The target is a urea amidohydrolase from the Brucella/Ochrobactrum group of bacteria, or possibly one domain of it.

Target sequence: MEVLMHLTGYGENFIRSDRSTRLFRGNQLLAAGSEDNYITVDLSEAGCYDAAVYLRFLFGAGISLNTLRGTSSQNWIPILNFRAGEQWNGYSALPFGKAIGFYDVQAGHIFHAAISLGDVHIRGVHGGKLGQNWQDRINLTRVLPYSSRNPDGSFNYDRRKIYVYISKL

The site combines a helical stretch, including Ser20, Leu23, Phe24, Asn27, Leu30 and Ala31, with the hydrophobic side chains of Phe59, Phe96 and Leu117. The target's loops add a negative charge at Asp119 and a positive one at Arg137.

The starting design is a helical minibinder of 71 residues: MVELSKFAKEVLKQARKYAKKGKDEALIIHYYFVYQQAKENPDSEDEQELYREITEIMKEAGLADEVKRAN

Structure prediction before any mutation:
Amino acid sequence: MEVLMHLTGYGENFIRSDRSTRLFRGNQLLAAGSEDNYITVDLSEAGCYDAAVYLRFLFGAGISLNTLRGTSSQNWIPILNFRAGEQWNGYSALPFGKAIGFYDVQAGHIFHAAISLGDVHIRGVHGGKLGQNWQDRINLTRVLPYSSRNPDGSFNYDRRKIYVYISKL
Amino acid sequence: MVELSKFAKEVLKQARKYAKKGKDEALIIHYYFVYQQAKENPDSEDEQELYREITEIMKEAGLADEVKRAN
């Protein structure tokens, strides 16, 4: 079943605004300093991929309006193309505002995406310990401590072997 | 002496608001936003001055360790 991104009137206003307005809104959403800046203000029923892509769009990623509005949550995965991105080493600072993808090695697919807050923190929705509620500022090194890291750069997480990727998008 | 753009002034105003309210996490996130913009735009006097200004706000708020971690 395909589920499209559900923009509120607020979200619709921002995707049509100029670059500076979009950048400022993206920063407000990631800061989440008040309820007016939670993702649900802009996206009423956001999946984790939708939220990540919306933020990438606000920050100027090369996503057309038609693509943004017409792509189902499942189809964002190939567009984000996490496997072509940089693999996170478990301690380096994450680039602010980039989409962070979590790859299950055994299942052979991405199972969650979030957005970097800089340093080692993320925000996301519907990802459990990897970002369940937008207002939660997740310290990724607490969820994926260095002791859970394997020699190949993967992490042991919730009985899975996972890679963490930074999307180039 | 560089006059900041309207955008940069609004960002700083929001950062000062968070600092005054003690919303350290929101201020840190504003800092990383500005840091990334400055890094991507090394020739922009506006972005560089914005970064210097927010860095001082971070230090005044007792968040100098976050500045060191970013750099």
């Amino acid at each position: 079943m395909e589920v499209l991104m559900h923009l509120t009137g607020y979200g619709e206003n921002f995707i049509r605004s100029d670059r500076s307005t979009r950048l400022f809104r993206g920063n407000q959403l990631l800061a989440a300093g008040s309820e007016d800046n939670y993702i649900t203000v802009d996206l009423s029923e956001a999946g984790c991929y939708d939220a990540a892509v919306y933020l990438r769009f606000l920050f100027g990623a090369g996503i057309s309006l038609n693509t943004l509005r017409g792509t189902s949550s499942q189809n964002w995965i190939p567009i984000l193309n996490f496997r072509a991105g940089e693999q996170w080493n478990g301690y380096s600072a994450l680039p602010f505002g980039k989409a962070i993808g979590f790859y299950d090695v055994q299942a052979g697919h991405i199972f969650h995406a979030a957005i970097s807050l800089g340093d080692v923190h993320i925000r996301g929705v519907h990802g459990g310990k990897l970002g369940q509620n937008w207002q939660d500022r997740i310290n990724l090194t607490r969820v994926l401590p260095y002791s859970s890291r394997n020699p190949d750069g993967s992490f042991n997480y919730d009985r899975r072997k996972i890679y963490v990727y930074i999307s180039k998008l | 002496m560089v006059e900041l753009s309207k955008f940069a002034k609004e960002v700083l105003k929001q950062a000062r608001k968070y600092a005054k309210k003690g919303k350290d996490e929101a201020l840190i996130i504003h800092y990383y936003f500005v840091y990334q913009q400055a890094k991507e735009n090394p020739d922009s006097e506006d972005e560089q001055e914005l970064y210097r200004e927010i860095t001082e706000i971070m230090k005044e708020a007792g968040l100098a360790d976050e500045v060191k971690r970013a750099n």

All structures and outcomes here are computed predictions, and real binding may differ. Each design is built from and compared with the reference, meaning the best design so far, initially this one.

Q: Would E25S be a step backward for this binder?

A: Yes, predicted binding worsens sharply. Glu25, in the binder's second helix, rests against target Arg137, whereas the serine variant cannot be placed reliably on the target. That contact alone does not explain so large a drop.

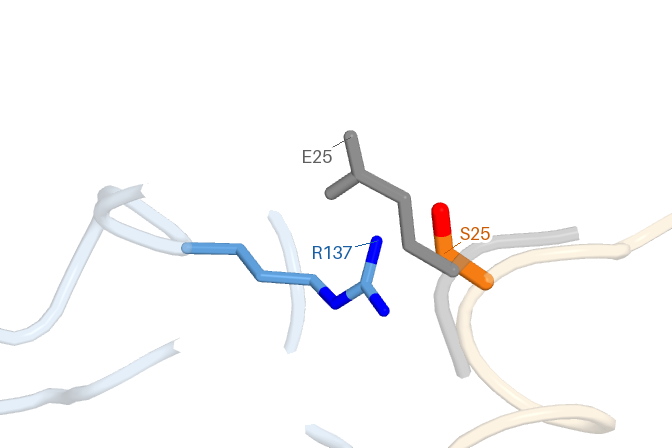
E25S beside target Arg137, with the old side chain in gray, the new one in orange and the target in blue. In every panel, a dashed line is a polar contact in that particular model; the text follows the consensus of the predictions, so the two can differ.

Q: How does a design with I29L and F33S compare with the reference?

A: It probably falls far short. In the second helix, binder Ile29 meets target Leu30, Ala31, Phe96 and Leu117, while binder Phe33 meets target Asn27, Phe59 and Phe96. The variant has no dependable bound arrangement. Reshaping one side chain and removing the other's ring may disrupt this largely hydrophobic cluster.

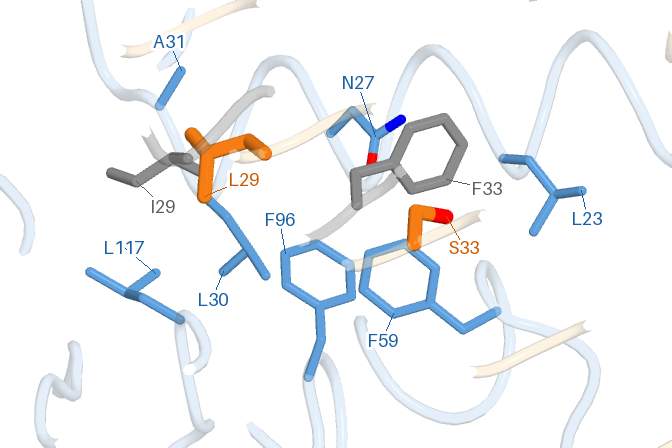
I29L and F33S among target residues including Leu30, Phe59, Phe96 and Leu117.

Q: Suppose F7M and E66R are introduced. What happens to binding?

A: It is predicted to weaken. Phe7, in the binder's first helix, covers target Ser20, Leu23 and Phe24, but methionine retains only Ser20. In the fourth helix, Glu66 near target Asp119 becomes Arg66 near target Arg137, exchanging one like-charge pairing for another. Either change could be responsible.

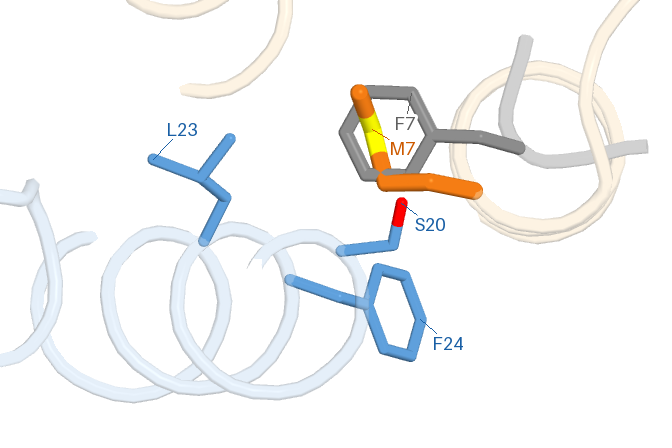
F7M with target Ser20, Leu23 and Phe24.

Q: What is the expected outcome of E10R?

A: Predicted binding improves, and this design becomes the reference. Glu10, in the binder's first helix, only grazes target Phe24, whereas arginine lies against it. Its long chain and flat, positively charged end plausibly suit an aromatic ring better than a carboxylate does.

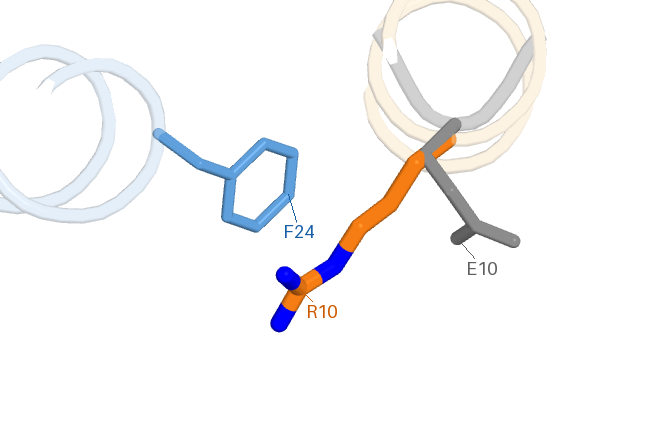
E10R beside target Phe24.

Q: Would A26S with E47S hurt the binder's grip?

A: Yes, binding is expected to weaken. Ser26, in the second helix, keeps alanine's contact with target Ala31 and adds a hydrogen bond to its backbone. Position 47, in the third helix, has no lasting target contact before or after. These contacts do not explain the decline.

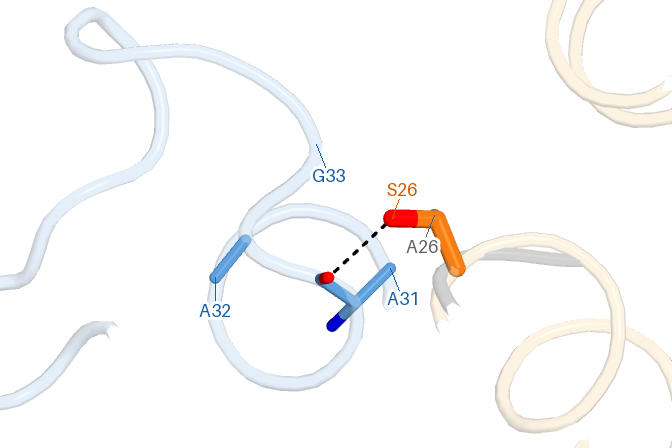
A26S with target Ala31, Ala32 and Gly33.

Q: Would Y32R set the binder back?

A: Yes, modelled binding worsens. Tyr32, in the binder's second helix, lies against target Phe96, Gly118 and Asp119. Arginine still touches Phe96 and Gly118, forms a salt bridge with Asp119, and hydrogen bonds to target His121 and the backbones of Leu117 and Gly118. Binder Glu25 also gains a salt bridge with target Arg137. However, the new arginine sits close to Arg137, and repulsion or the cost of shedding water may outweigh the added bonds.

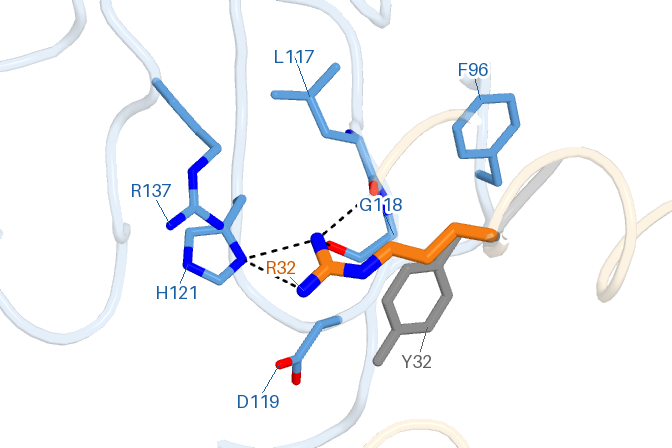
Y32R with target Phe96, Leu117, Gly118, Asp119, His121 and Arg137.

Q: How do E25S and H30T together measure up to the reference?

A: They probably outperform it, and both join E10R in the new reference. Thr30, in the second helix, touches and hydrogen bonds to target Asn27, as histidine does. Binder Ser25 only brushes target Asp136 and Arg137, so the contacts offer no clear reason for the gain. E25S alone fares badly in the starting design, suggesting that its effect depends on Thr30, Arg10 or both.

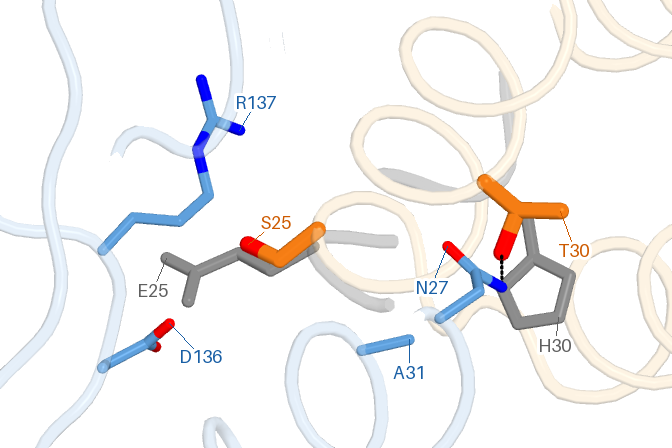
H30T and E25S with target Asn27, Ala31, Asp136 and Arg137.

Q: If K17E and A26S are introduced, what happens to binding?

A: Little change is predicted, and the reference stays. Position 17, in the first helix, makes no consistent target contact with either side chain. Binder Ser26 again adds a hydrogen bond to the backbone of target Ala31, with no evident benefit.

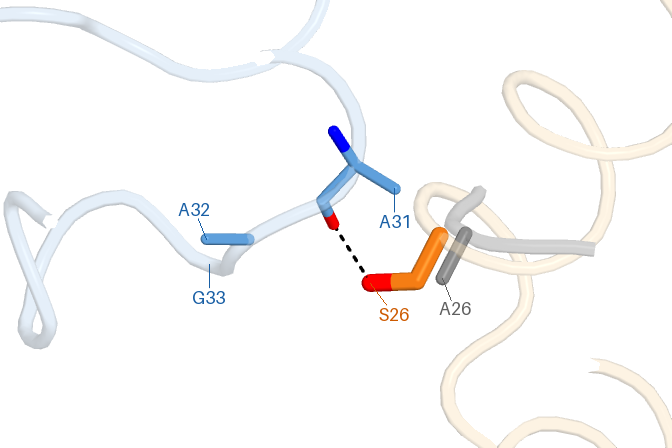
A26S alongside target Ala31, Ala32 and Gly33.

Q: What outcome is expected from Y18N with F33V?

A: Predicted binding is severely impaired. In the reference, Tyr18 of the first helix touches target Ala31, and binder Phe33 nestles among target Leu23, Asn27, Phe59 and Phe96. The variant's placement is too uncertain to assign contacts. Valine may be too small to fill the ring's space, though losing tyrosine could also matter.

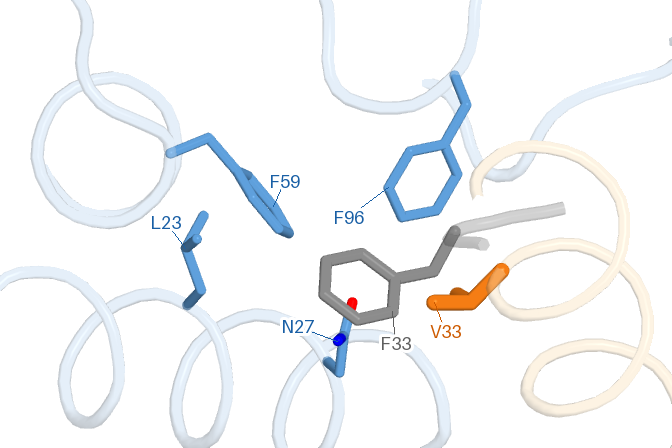
F33V among target Leu23, Asn27, Phe59 and Phe96.

Q: Would I29Y with F33N loosen the binder's hold?

A: Yes, much weaker binding is predicted. Binder Tyr29 reaches target Asn27 but loses isoleucine's contacts with Leu117 and Arg137. Binder Asn33 hydrogen bonds to Asn27, yet puts a polar amide among hydrophobic neighbours. Binder Phe7, Arg10 and Val11 all lose target Phe24, while Arg10 gains a hydrogen bond to target Ser20. Together, the changes appear to shift how the binder sits.

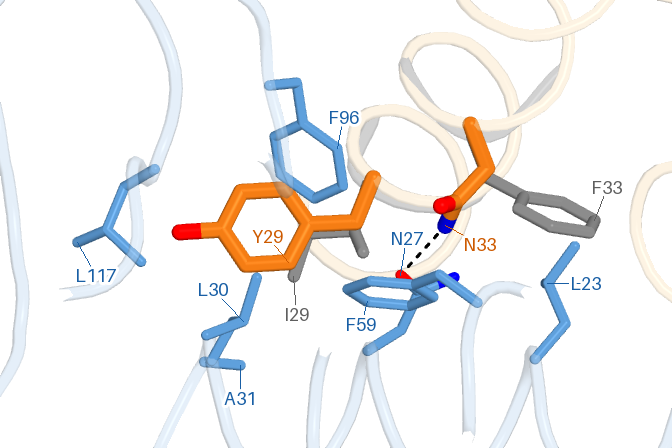
I29Y and F33N near target Asn27, Phe59, Phe96 and Leu117, with the old binder laid onto the new pose.

Q: Would A26F with T30N be a step backward?

A: Yes, a large one in the prediction. Binder Phe26 reaches target Gly33 as well as Ala31, and binder Asn30 keeps the hydrogen bond to target Asn27 without threonine's close fit. Binder Tyr18 loses Ala31, and binder Ile29 loses target Arg137. A new salt bridge from binder Glu40 to target Lys98 and a hydrogen bond from binder Arg69 to the backbone of target Tyr91 apparently cannot compensate.

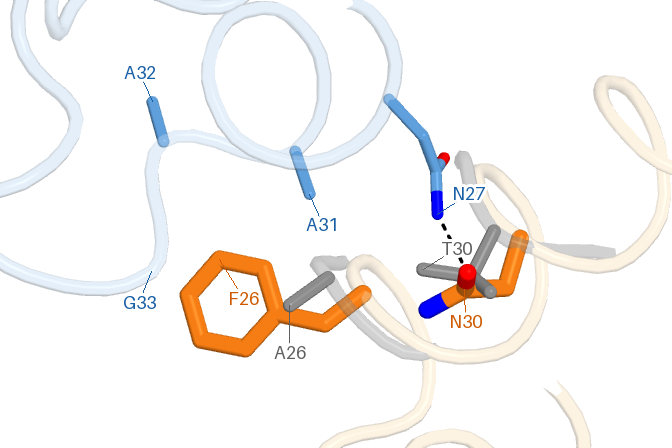
A26F and T30N with target Asn27, Ala31, Ala32 and Gly33.

Q: How does I28R with Q36L compare with the reference?

A: It probably performs far worse. Ile28, in the second helix, leans on target Arg137, so arginine there brings positive charges together, and binder Ile29 loses Arg137 too. Further along that helix, Leu36 still touches target Phe96 but cannot make glutamine's hydrogen bond to its backbone. Both the repulsion and the missing bond may contribute.

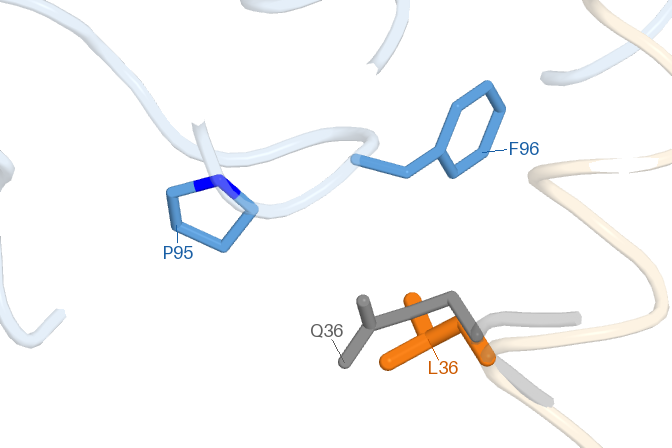
Q36L beside target Pro95 and Phe96.

Q: Suppose the binder carries S25N and F33K. How does binding respond?

A: It is expected to weaken greatly, and no trustworthy bound structure emerges. Binder Ser25 only skims target Asp136 and Arg137, whereas binder Phe33 sits against target Leu23, Phe59 and Phe96. A charged lysine seems ill suited to those oily neighbours, although this pair does not isolate its effect.

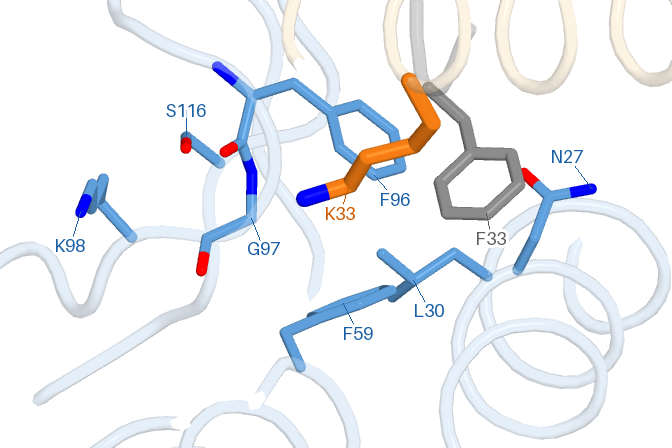
F33K near target Asn27, Phe59, Phe96 and Lys98, with the variant laid onto the earlier design's pose.

Q: What is the outlook for K23D with F33N?

A: Computed binding is greatly impaired. Lys23, in a binder loop, forms a salt bridge with target Glu35, while aspartate finds no stable partner. Binder Asn33 retains target Asn27 and Phe96 but loses Leu23 and Phe59, and binder Ile29 parts from target Arg137. Lost charge pairing and reduced hydrophobic contact are both plausible causes.

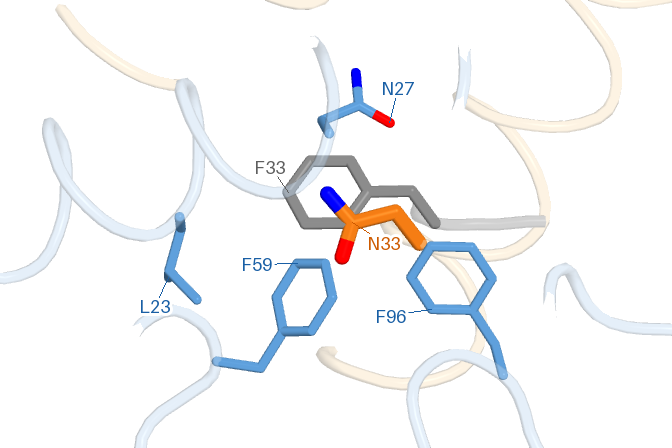
F33N with target Leu23, Asn27, Phe59 and Phe96.

Q: Would Q36L with Q37W hurt the binder's grip?

A: Yes, predicted binding drops steeply. Gln37, in the second helix, hardly reaches target Arg19 and Leu23, whereas tryptophan settles against Leu23. Binder Leu36 again lacks the hydrogen bond to the backbone of target Phe96. This repeated loss suggests the bond matters, but tryptophan's bulk may carry its own cost.

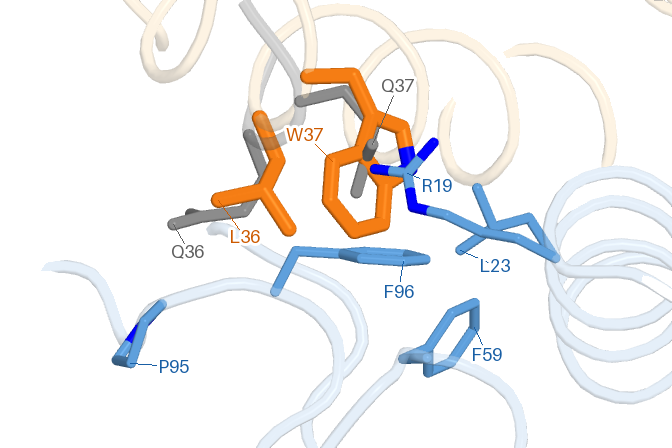
Q36L and Q37W with target Arg19, Leu23, Phe59, Pro95 and Phe96.

Q: Would F33I alone set the binder back?

A: Yes, modelled binding is far worse. Phenylalanine spans target Leu23, Asn27, Phe59 and Phe96, but with isoleucine the binder has no convincing placement. Hydrophobicity alone therefore seems insufficient here. The broad, flat ring probably fits its aromatic neighbours in a way a branched chain cannot.

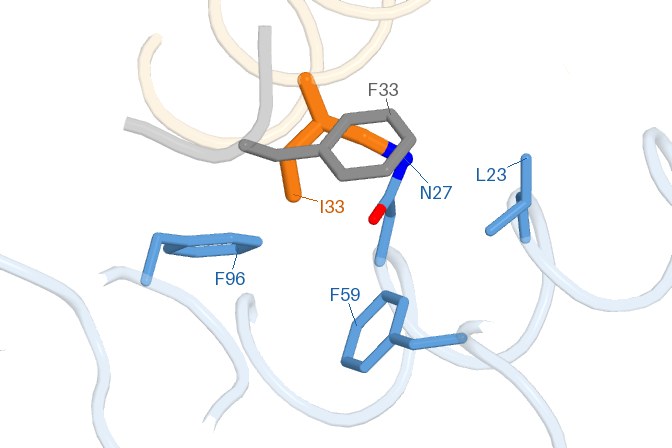
F33I among target Leu23, Asn27, Phe59 and Phe96.

Q: How does I28D with T30N fare against the reference?

A: It probably trails by a wide margin. Binder Asp28 replaces isoleucine's nonpolar contact with target Arg137 with a salt bridge. Binder Asn30 hydrogen bonds to target Asn27 but no longer fits snugly against it. Binder Tyr18 and Ile29 lose target Ala31 and Arg137, respectively. The earlier T30N design shares these losses, which casts suspicion on that change without isolating it.

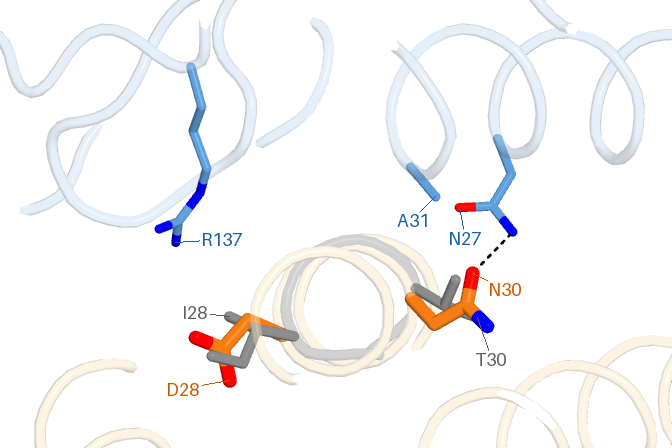
T30N and I28D with target Asn27, Ala31 and Arg137.

Q: Suppose R10M and S25D are introduced. What happens to binding?

A: Little change is expected, and the reference is kept. Binder Met10 lies against target Phe24 as arginine does, suggesting that a long side chain may matter more there than positive charge. Binder Asp25 gains closer contact and a salt bridge with target Arg137. The changes may each be neutral, or may offset one another.

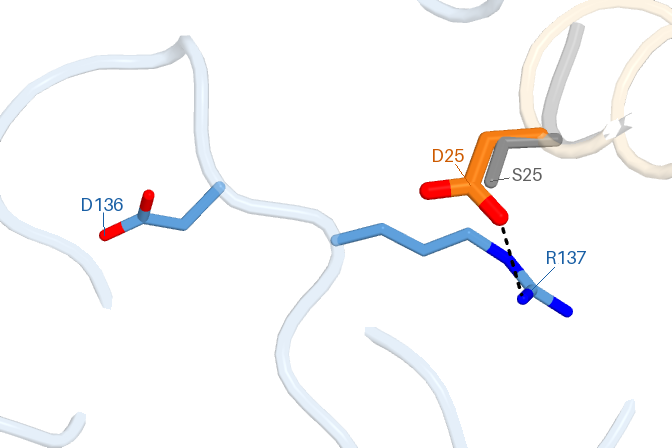
S25D beside target Asp136 and Arg137.

Q: Which design is best overall?

A: The one carrying E10R, E25S and H30T. It is predicted to bind far better than the starting design, and its interface is modelled with confidence.

Final sequence: MVELSKFAKRVLKQARKYAKKGKDSALIITYYFVYQQAKENPDSEDEQELYREITEIMKEAGLADEVKRAN

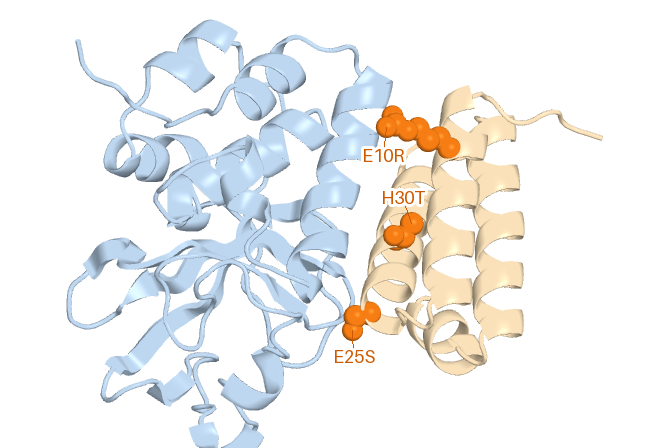
The whole final complex, with the target in pale blue, the binder in pale orange and the E10R, E25S and H30T side chains as orange spheres.

Q: What does this target want from a binder?

A: The predictions favor an interface centred on the binder's second helix. Its core is an aromatic Phe33 against target Leu23, Phe59 and Phe96, with a hydrophobic Ile29 against target Leu30, Phe96 and Leu117. Around these, they favor a small Ala26 at target Ala31, Ile28 along target Arg137 and Tyr32 over target Phe96. The preferred polar residues combine close fit with a hydrogen bond: Thr30 with target Asn27, and Gln36 with the backbone of target Phe96.

In the first helix, the predictions favor covering target Phe24 with Phe7, Val11 and a long side chain at position 10, either arginine or perhaps methionine. The best design also keeps salt bridges from binder Lys23 and Arg69 to target Glu35 and Asp119, respectively.

The clearest things to avoid are replacing the ring at binder position 33 and putting arginine at 32. Paired changes also caution against bulk at 26 or 29, charge at 28, asparagine at 30 and leucine at 36. Overall, the predictions favor preserving close, well-shaped contact over adding hydrogen bonds or salt bridges at its expense.